Engineer: The target is a bacterial protein with an HxlR-type helix-turn-helix domain, and the binder is a 122-residue nanobody.

The target sequence is: MTKKISNSEKLFHCPVEATLSQIGGKYKMIILCHLIHDGTLRYNELQKYIPQATAKMLTQQLKELEHDGIIHRKVYPVVPPKTEYSLTERGKTLTDIIHSMRDWGRKYMAGSFEE

The starting nanobody is: QVQLQESGGGLVQAGGSLRLSCAASGRTFGIVWMGWFRQAPGKEREFVAAVHWSDGSTYNADSVKGRFTISRDNAKNTVSLQMNSLKPEDTAVYYCAAFVEDEDTGPIHVYWGQGTQVTVSS

Folding the sequences together gives this model.
Amino acid sequence: MTKKISNSEKLFHCPVEATLSQIGGKYKMIILCHLIHDGTLRYNELQKYIPQATAKMLTQQLKELEHDGIIHRKVYPVVPPKTEYSLTERGKTLTDIIHSMRDWGRKYMAGSFEE
Amino acid sequence: QVQLQESGGGLVQAGGSLRLSCAASGRTFGIVWMGWFRQAPGKEREFVAAVHWSDGSTYNADSVKGRFTISRDNAKNTVSLQMNSLKPEDTAVYYCAAFVEDEDTGPIHVYWGQGTQVTVSS
Repeated sequence: MTKKISNSEKLFHCPVEATLSQIGGKYKMIILCHLIHDGTLRYNELQKYIPQATAKMLTQQLKELEHDGIIHRKVYPVVPPKTEYSLTERGKTLTDIIHSMRDWGRKYMAGSFEE
Repeated sequence: QVQLQESGGGLVQAGGSLRLSCAASGRTFGIVWMGWFRQAPGKEREFVAAVHWSDGSTYNADSVKGRFTISRDNAKNTVSLQMNSLKPEDTAVYYCAAFVEDEDTGPIHVYWGQGTQVTVSS
């Protein structure tokens, strides 16, 4: 099995572009940061953590992360409805990336965020 | 929106059987669970059984385990509840419920049918 594709197929320009295809987006890394720190979270808890996100945008980004196998969604047949999100094993591999983003922000954007 | 239509309720003697059916129509693409709840006079609505729409796994309340069987027909968007060994305490209005994703609002919404009366005489 070759690692190269025919000249008629397109590849990402570089590994960073490939990574961004799955975790790029306005709220995806913020969602993952909360899941790493707090564990399994309900939809309403994520809304409270990211109040600037519309319900539509938050939902779409969660669906994309689920499609890409980075988070797991569990829906319970209870009233009122309950939906939980957690990291998959693939999603947990992003922990070092999240920590590096945090460290860069602490070093170069001190004073721009709440501790 | 999702519309749910129940059928199959009625009067039956204790030890008897009934089969409830519920058909979903309208925007059915996002159904995650379908199932049944019931409400007896003077009581709160309680869970009976549900089936997960994509994988077919089922959950039953302890009070009906071994007596009630939920099943689905994804092609017809229909869920059924086979109720065997009925007891007077099963008397209630039975409501079909659908747990549906909504792309625009984000959370799961629950849609309810009109209800069908099941009465079990002793």

What does the site look like?

Analyst: It spans the target's helical residues Y43, A55, K56, T59 and K63, strand residues R73, V75, Y76 and T83, and loop residues P77, V78, V79 and P81. Numbering runs sequentially along each chain, with no antibody scheme. Every structure, gain, loss and tie here is a computed estimate, not a measurement. Each step is compared with the best design so far, the reference.

Engineer: If we introduce P107E in CDR3, should we expect the binder to improve?

Analyst: No, expect no meaningful change. The proline rests against target Y43, while the glutamate finds no lasting partner. Elsewhere, binder F99 picks up target P81, and the backbone of binder G106 hydrogen-bonds to target R73, which may offset the loss. The starting design remains the reference.

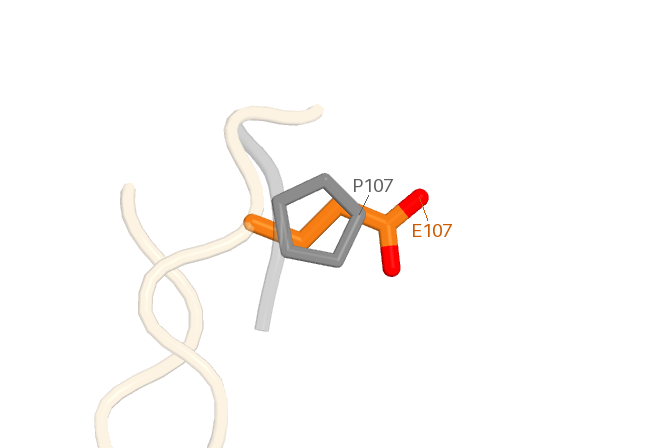
P107E, with the old binder laid onto the new pose, the old side chain gray and the new one orange; target residues, blue in close-ups, are too distant to appear here. In every panel, a dashed line is a polar contact in that particular model; the description keeps to bonds found in a majority of the models.

Engineer: Would you expect F99W with P107L, both in CDR3, to loosen the binder's hold?

Analyst: No, the predicted hold tightens, and both mutations enter the reference. Tryptophan keeps phenylalanine's contacts with target P77 and V78 and adds a hydrogen bond to the V78 backbone, something its ring NH allows. Binder L107 loses proline's contact with target Y43, while binder Y59 gains target P77 and binder V110 gains target V79. The hydrogen bond is a plausible cause, but this step cannot separate the mutations.

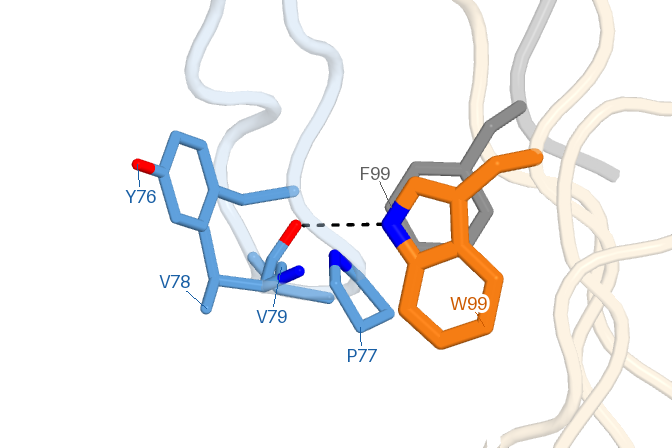
F99W beside target Y76, P77, V78 and V79.

Engineer: Does I108F in CDR3 make this a better binder?

Analyst: No, it is predicted to be worse, so I108 stays. Both side chains lie against target V75 and P81, so the contacts alone don't explain the decline. Perhaps a broad, flat ring fits that surface less comfortably than a branched aliphatic chain.

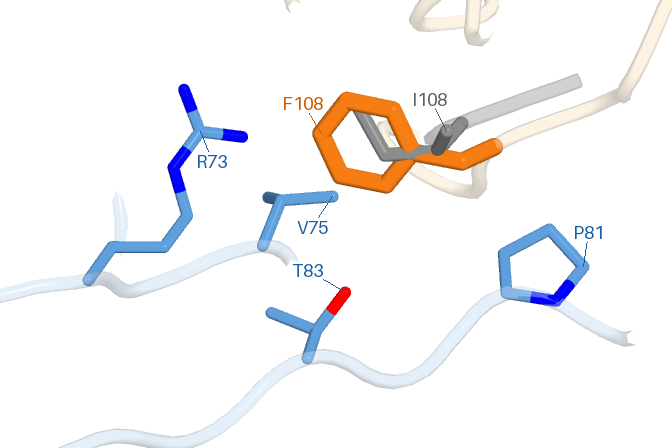
I108F beside target R73, V75, P81 and T83.

Engineer: Would the G106Y variant outcompete the reference for the target?

Analyst: Plausibly not; they look evenly matched in the predictions. This CDR3 glycine only grazes target R73. Tyrosine reaches target T59, L62, K63, R73 and Y85 and hydrogen-bonds to E66 and R73. However, binder E101 loses its salt bridge to target K63, which may cancel the benefit. A larger footprint need not be a better one, and G106 stays.

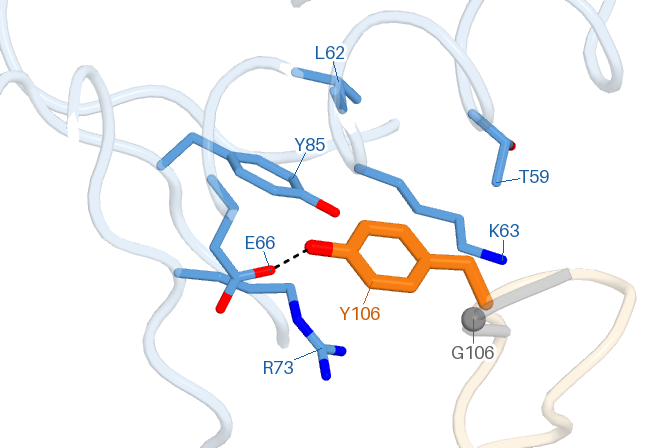
G106Y among target T59, L62, K63, E66, R73 and Y85.

Engineer: Is W99M something I'd regret ordering, binding-wise?

Analyst: Probably; predicted binding gets far worse. Methionine still touches target P77 and V78, and binder F47 gains contact with P77, but the hydrogen bond to the V78 backbone disappears. That suggests this target loop needs more than a greasy partner, perhaps the rigid ring, its hydrogen-bond donor or both. The reference keeps W99.

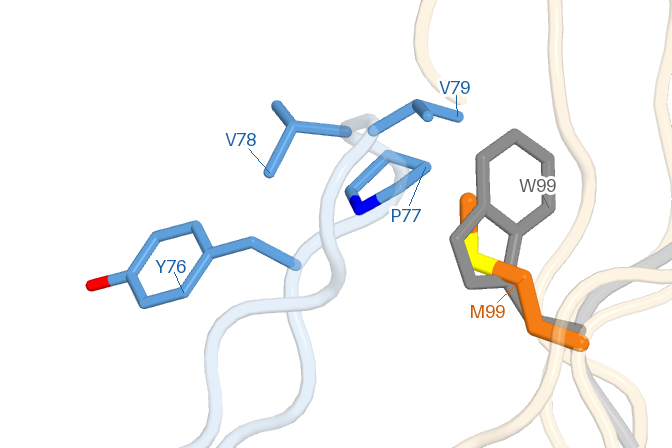
W99M beside target Y76, P77, V78 and V79.

Engineer: If we introduce H109I in CDR3, should we expect an improvement?

Analyst: Yes, improvement is expected, and I109 joins the reference. Neither histidine nor isoleucine touches the target consistently, so direct contact doesn't explain it. Binder L107 now meets target T59, hinting that the mutation changes how CDR3 settles.

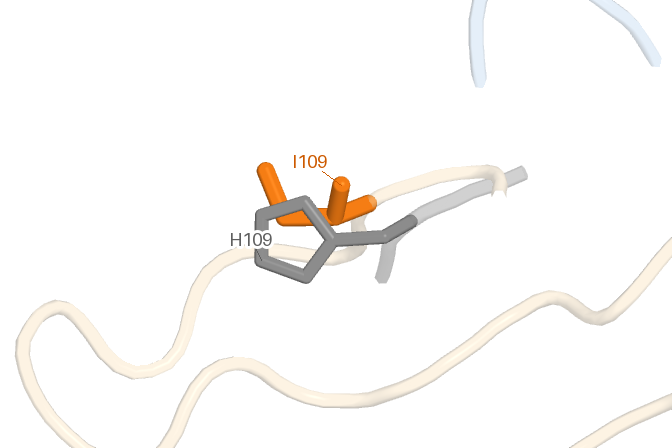
H109I, with no target residue near enough to be drawn.

Engineer: Would you expect W99F with L107K to loosen the hold?

Analyst: Yes, the modelled hold loosens, and neither is kept. Phenylalanine touches target P77, V78 and P81 but cannot make tryptophan's hydrogen bond. Binder L107 lies against target Y43 and T59 in the reference, whereas lysine has no stable partner. Binder F47 gains target P77, and binder V110 loses target V79. Either mutation could be responsible, since each gives up an interaction.

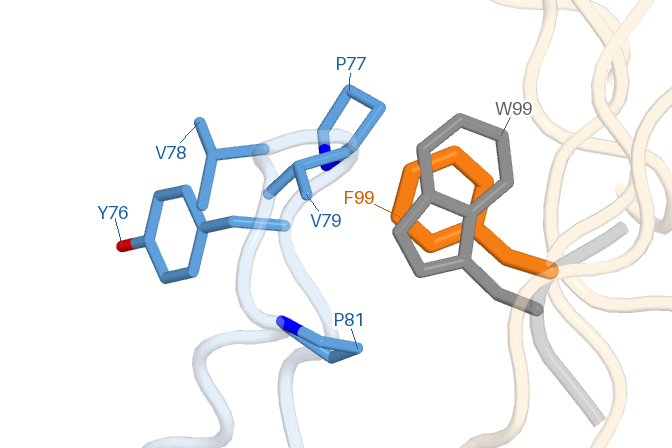
W99F beside target Y76, P77, V78, V79 and P81.

Engineer: Does Y59M in CDR2 make it a better binder?

Analyst: No, it is predicted to be no different. Methionine leans on target P77 just as tyrosine does, so this contact seems not to require a ring or a hydroxyl. The reference keeps its tyrosine.

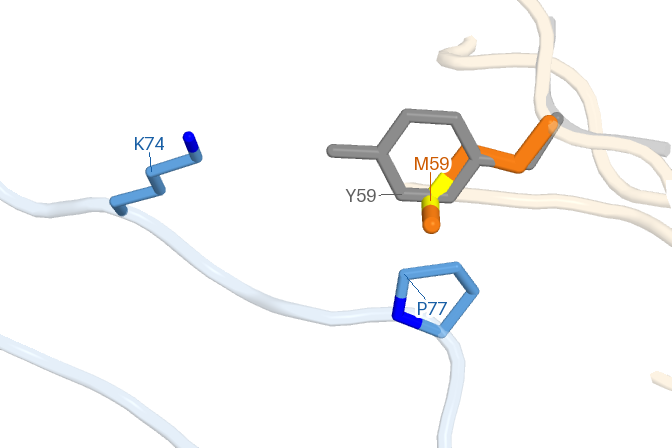
Y59M beside target K74 and P77.

Engineer: Would a variant with W33Q in CDR1 and T105I in CDR3 outcompete the reference?

Analyst: No, it is predicted to lose by a wide margin. Glutamine still touches target V75 and P77, but hydrogen-bonds to the backbone of Y76 where tryptophan bonds to that of V75. The backbone hydrogen bond from binder T105 to target T59 goes, and isoleucine merely brushes target A55.

Binder F37 also loses target V79, and binder L107 loses target Y43 and T59. New contacts from binder F47, W99 and E101 to target P77, P81 and K63, respectively, don't appear to compensate. The blame can't be divided, and both mutations are dropped.

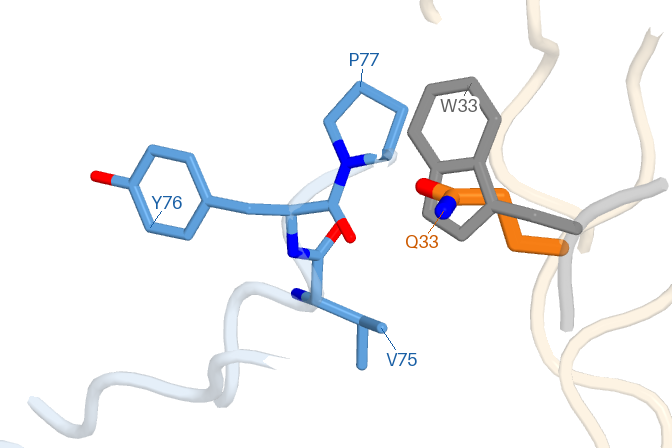
W33Q beside target V75, Y76 and P77.

Engineer: Would I regret ordering W99T?

Analyst: Probably; expected binding is far worse, and the reference stands. The variant can't be placed reliably on the target, so its contacts are unknown. Threonine is presumably too short to cover target P77 and V78 and reach the V78 backbone as tryptophan does.

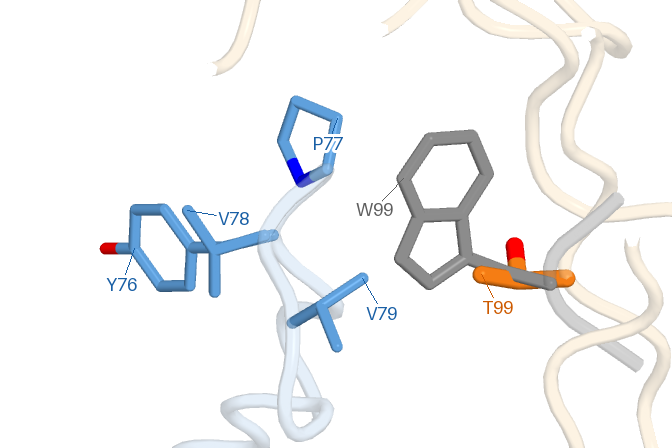
W99T with target Y76, P77, V78 and V79.

Engineer: If we introduce V100A in CDR3, should the binder improve?

Analyst: Yes, expect an improvement, and A100 is carried forward. Neither valine nor alanine has a lasting target contact. Binder L107 gains target A55, while binder I108 loses target P81 and binder V110 loses target V79. That trade doesn't obviously explain the gain; the smaller side chain may let CDR3 sit more comfortably.

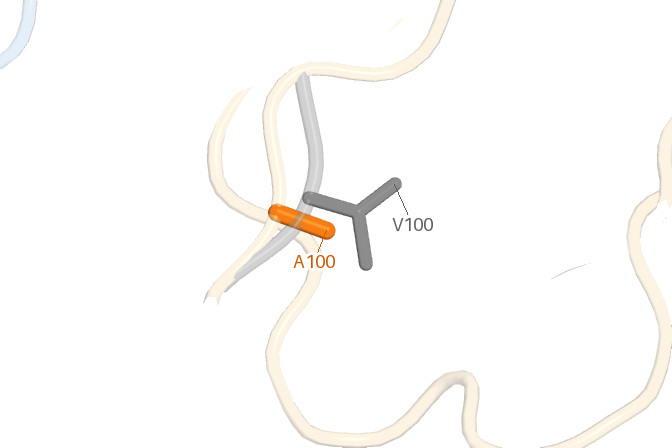
V100A, with no target residue near enough to be drawn.

Engineer: Would you expect I109P to loosen the hold?

Analyst: Yes, the predicted hold loosens greatly, so I109 stays. The isoleucine only skims target P81, yet with proline no dependable bound arrangement emerges. Proline restricts the backbone and removes its NH, so it may distort CDR3 in a way that neither histidine nor isoleucine does.

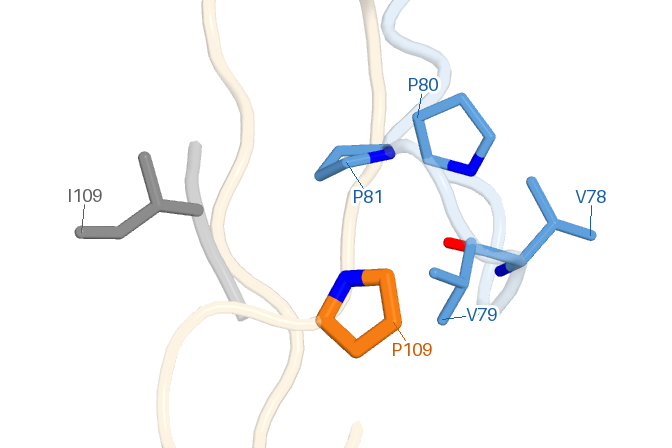
I109P laid onto the earlier design's pose, with target V78, V79, P80 and P81.

Engineer: Do I108S and V110T together make a better binder?

Analyst: No, a far worse one by prediction, and neither is kept. In the reference, these CDR3 residues cover nonpolar spots, I108 on target V75 and V110 on target P81. The variant has no trustworthy placement. Hydroxyl-bearing side chains probably suit those spots poorly, though neither mutation is tested alone.

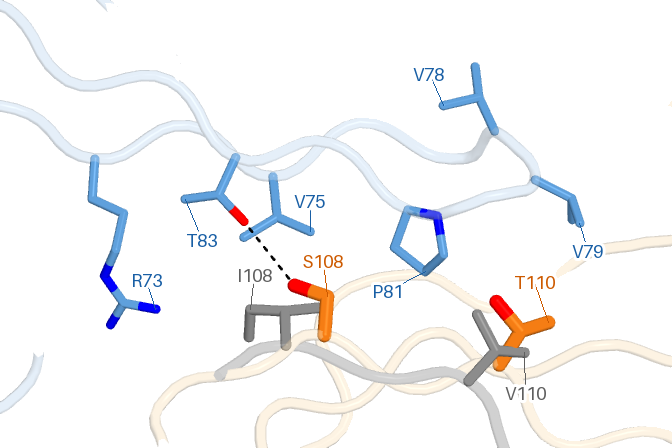
I108S and V110T with target R73, V75, V78, V79, P81 and T83.

Engineer: Would A50M in CDR2, together with I108M, outcompete the reference?

Analyst: No, it is expected to lose heavily, leaving the reference unchanged. Binder A50 sits against target P77 and binder I108 against target V75, but how the variant would dock is unresolved. Methionine might crowd the space alanine fills, or fit less neatly than isoleucine. Either or both could matter.

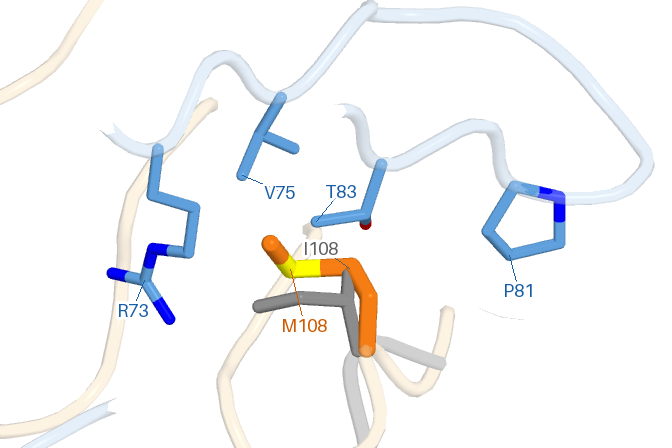
I108M laid onto the earlier design's pose, with target R73, V75, P81 and T83.

Engineer: Is W33E an order I'd regret?

Analyst: Probably; computed binding gets worse, so W33 stays. Glutamate keeps contact with target P77 but loses both the packing against V75 and the hydrogen bond to its backbone. Binder F47, I108 and V110 gain target P77, P81 and V79, respectively, without rescuing it. A charged carboxylate seems a poor substitute for a large ring on this nonpolar patch.

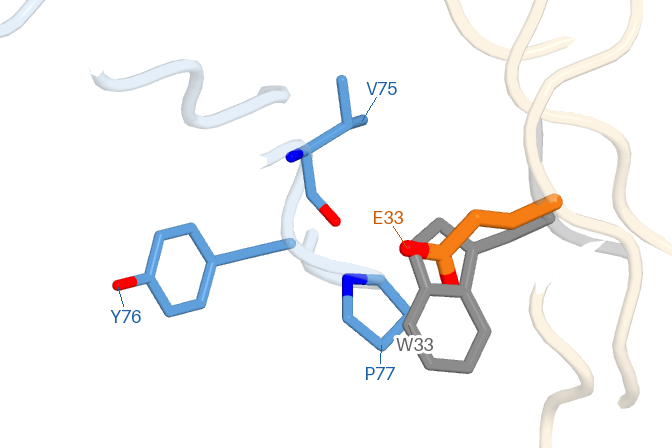
W33E beside target V75, Y76 and P77.

Engineer: Would you expect W99S with V110I to loosen the hold?

Analyst: Yes, it is predicted to loosen sharply, and both are dropped. In the reference, binder W99 grips target P77 and V78 and binder V110 meets target P81; the variant yields no credible complex to compare. Losing tryptophan is the likelier cause, given the methionine and threonine results, but the effect of V110I is not isolated.

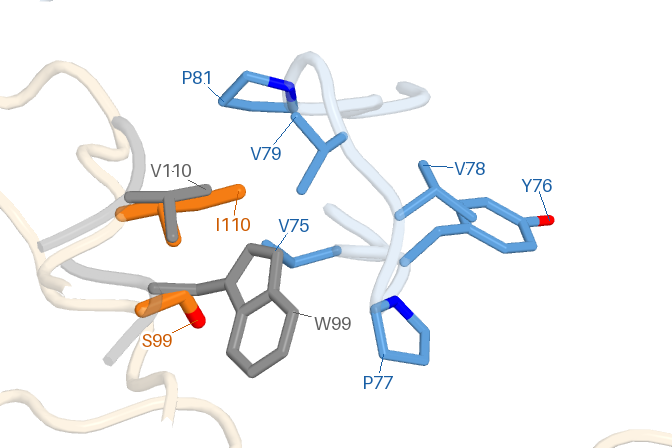
W99S and V110I with target V75, Y76, P77, V78, V79 and P81.

Engineer: Which design comes out best overall?

Analyst: The one carrying F99W, V100A, P107L and H109I. It is predicted to be far better than the start, and its interface is modelled with confidence.

Its sequence is: QVQLQESGGGLVQAGGSLRLSCAASGRTFGIVWMGWFRQAPGKEREFVAAVHWSDGSTYNADSVKGRFTISRDNAKNTVSLQMNSLKPEDTAVYYCAAWAEDEDTGLIIVYWGQGTQVTVSS

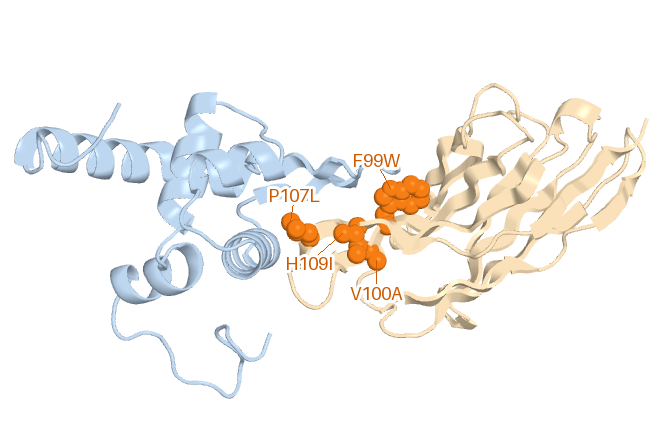
The whole final complex, with the target pale blue, the binder pale orange and the side chains that differ from the start as orange spheres.

Engineer: So what does this target want from a binder?

Analyst: The predictions favor close-fitting nonpolar cover for the target stretch from V75 to P81, with hydrogen bonds to its backbone. Binder W33 and W99 supply both, bonding to target V75 and V78, respectively. Around them, binder V32 and I108 cover target V75, the small A50 meets target P77, V110 meets target P81, and framework F37 and W112 cover target V79.

Toward the helices, the favored design has binder E101 forming salt bridges with target K63 and R73, the binder T105 backbone bonding to target T59, and binder L107 lying on target Y43, A55 and T59. Alanine at binder position 100 and isoleucine at 109 are also favored, possibly for the shape they give CDR3.

The predictions argue against replacing either interface tryptophan in the CDRs, and against phenylalanine at binder position 108 or proline at 109. Polar residues at 108 and 110, and methionines at 50 and 108, are disfavored as pairs. Extra contacts alone, as with tyrosine at 106, are no assurance of a predicted gain.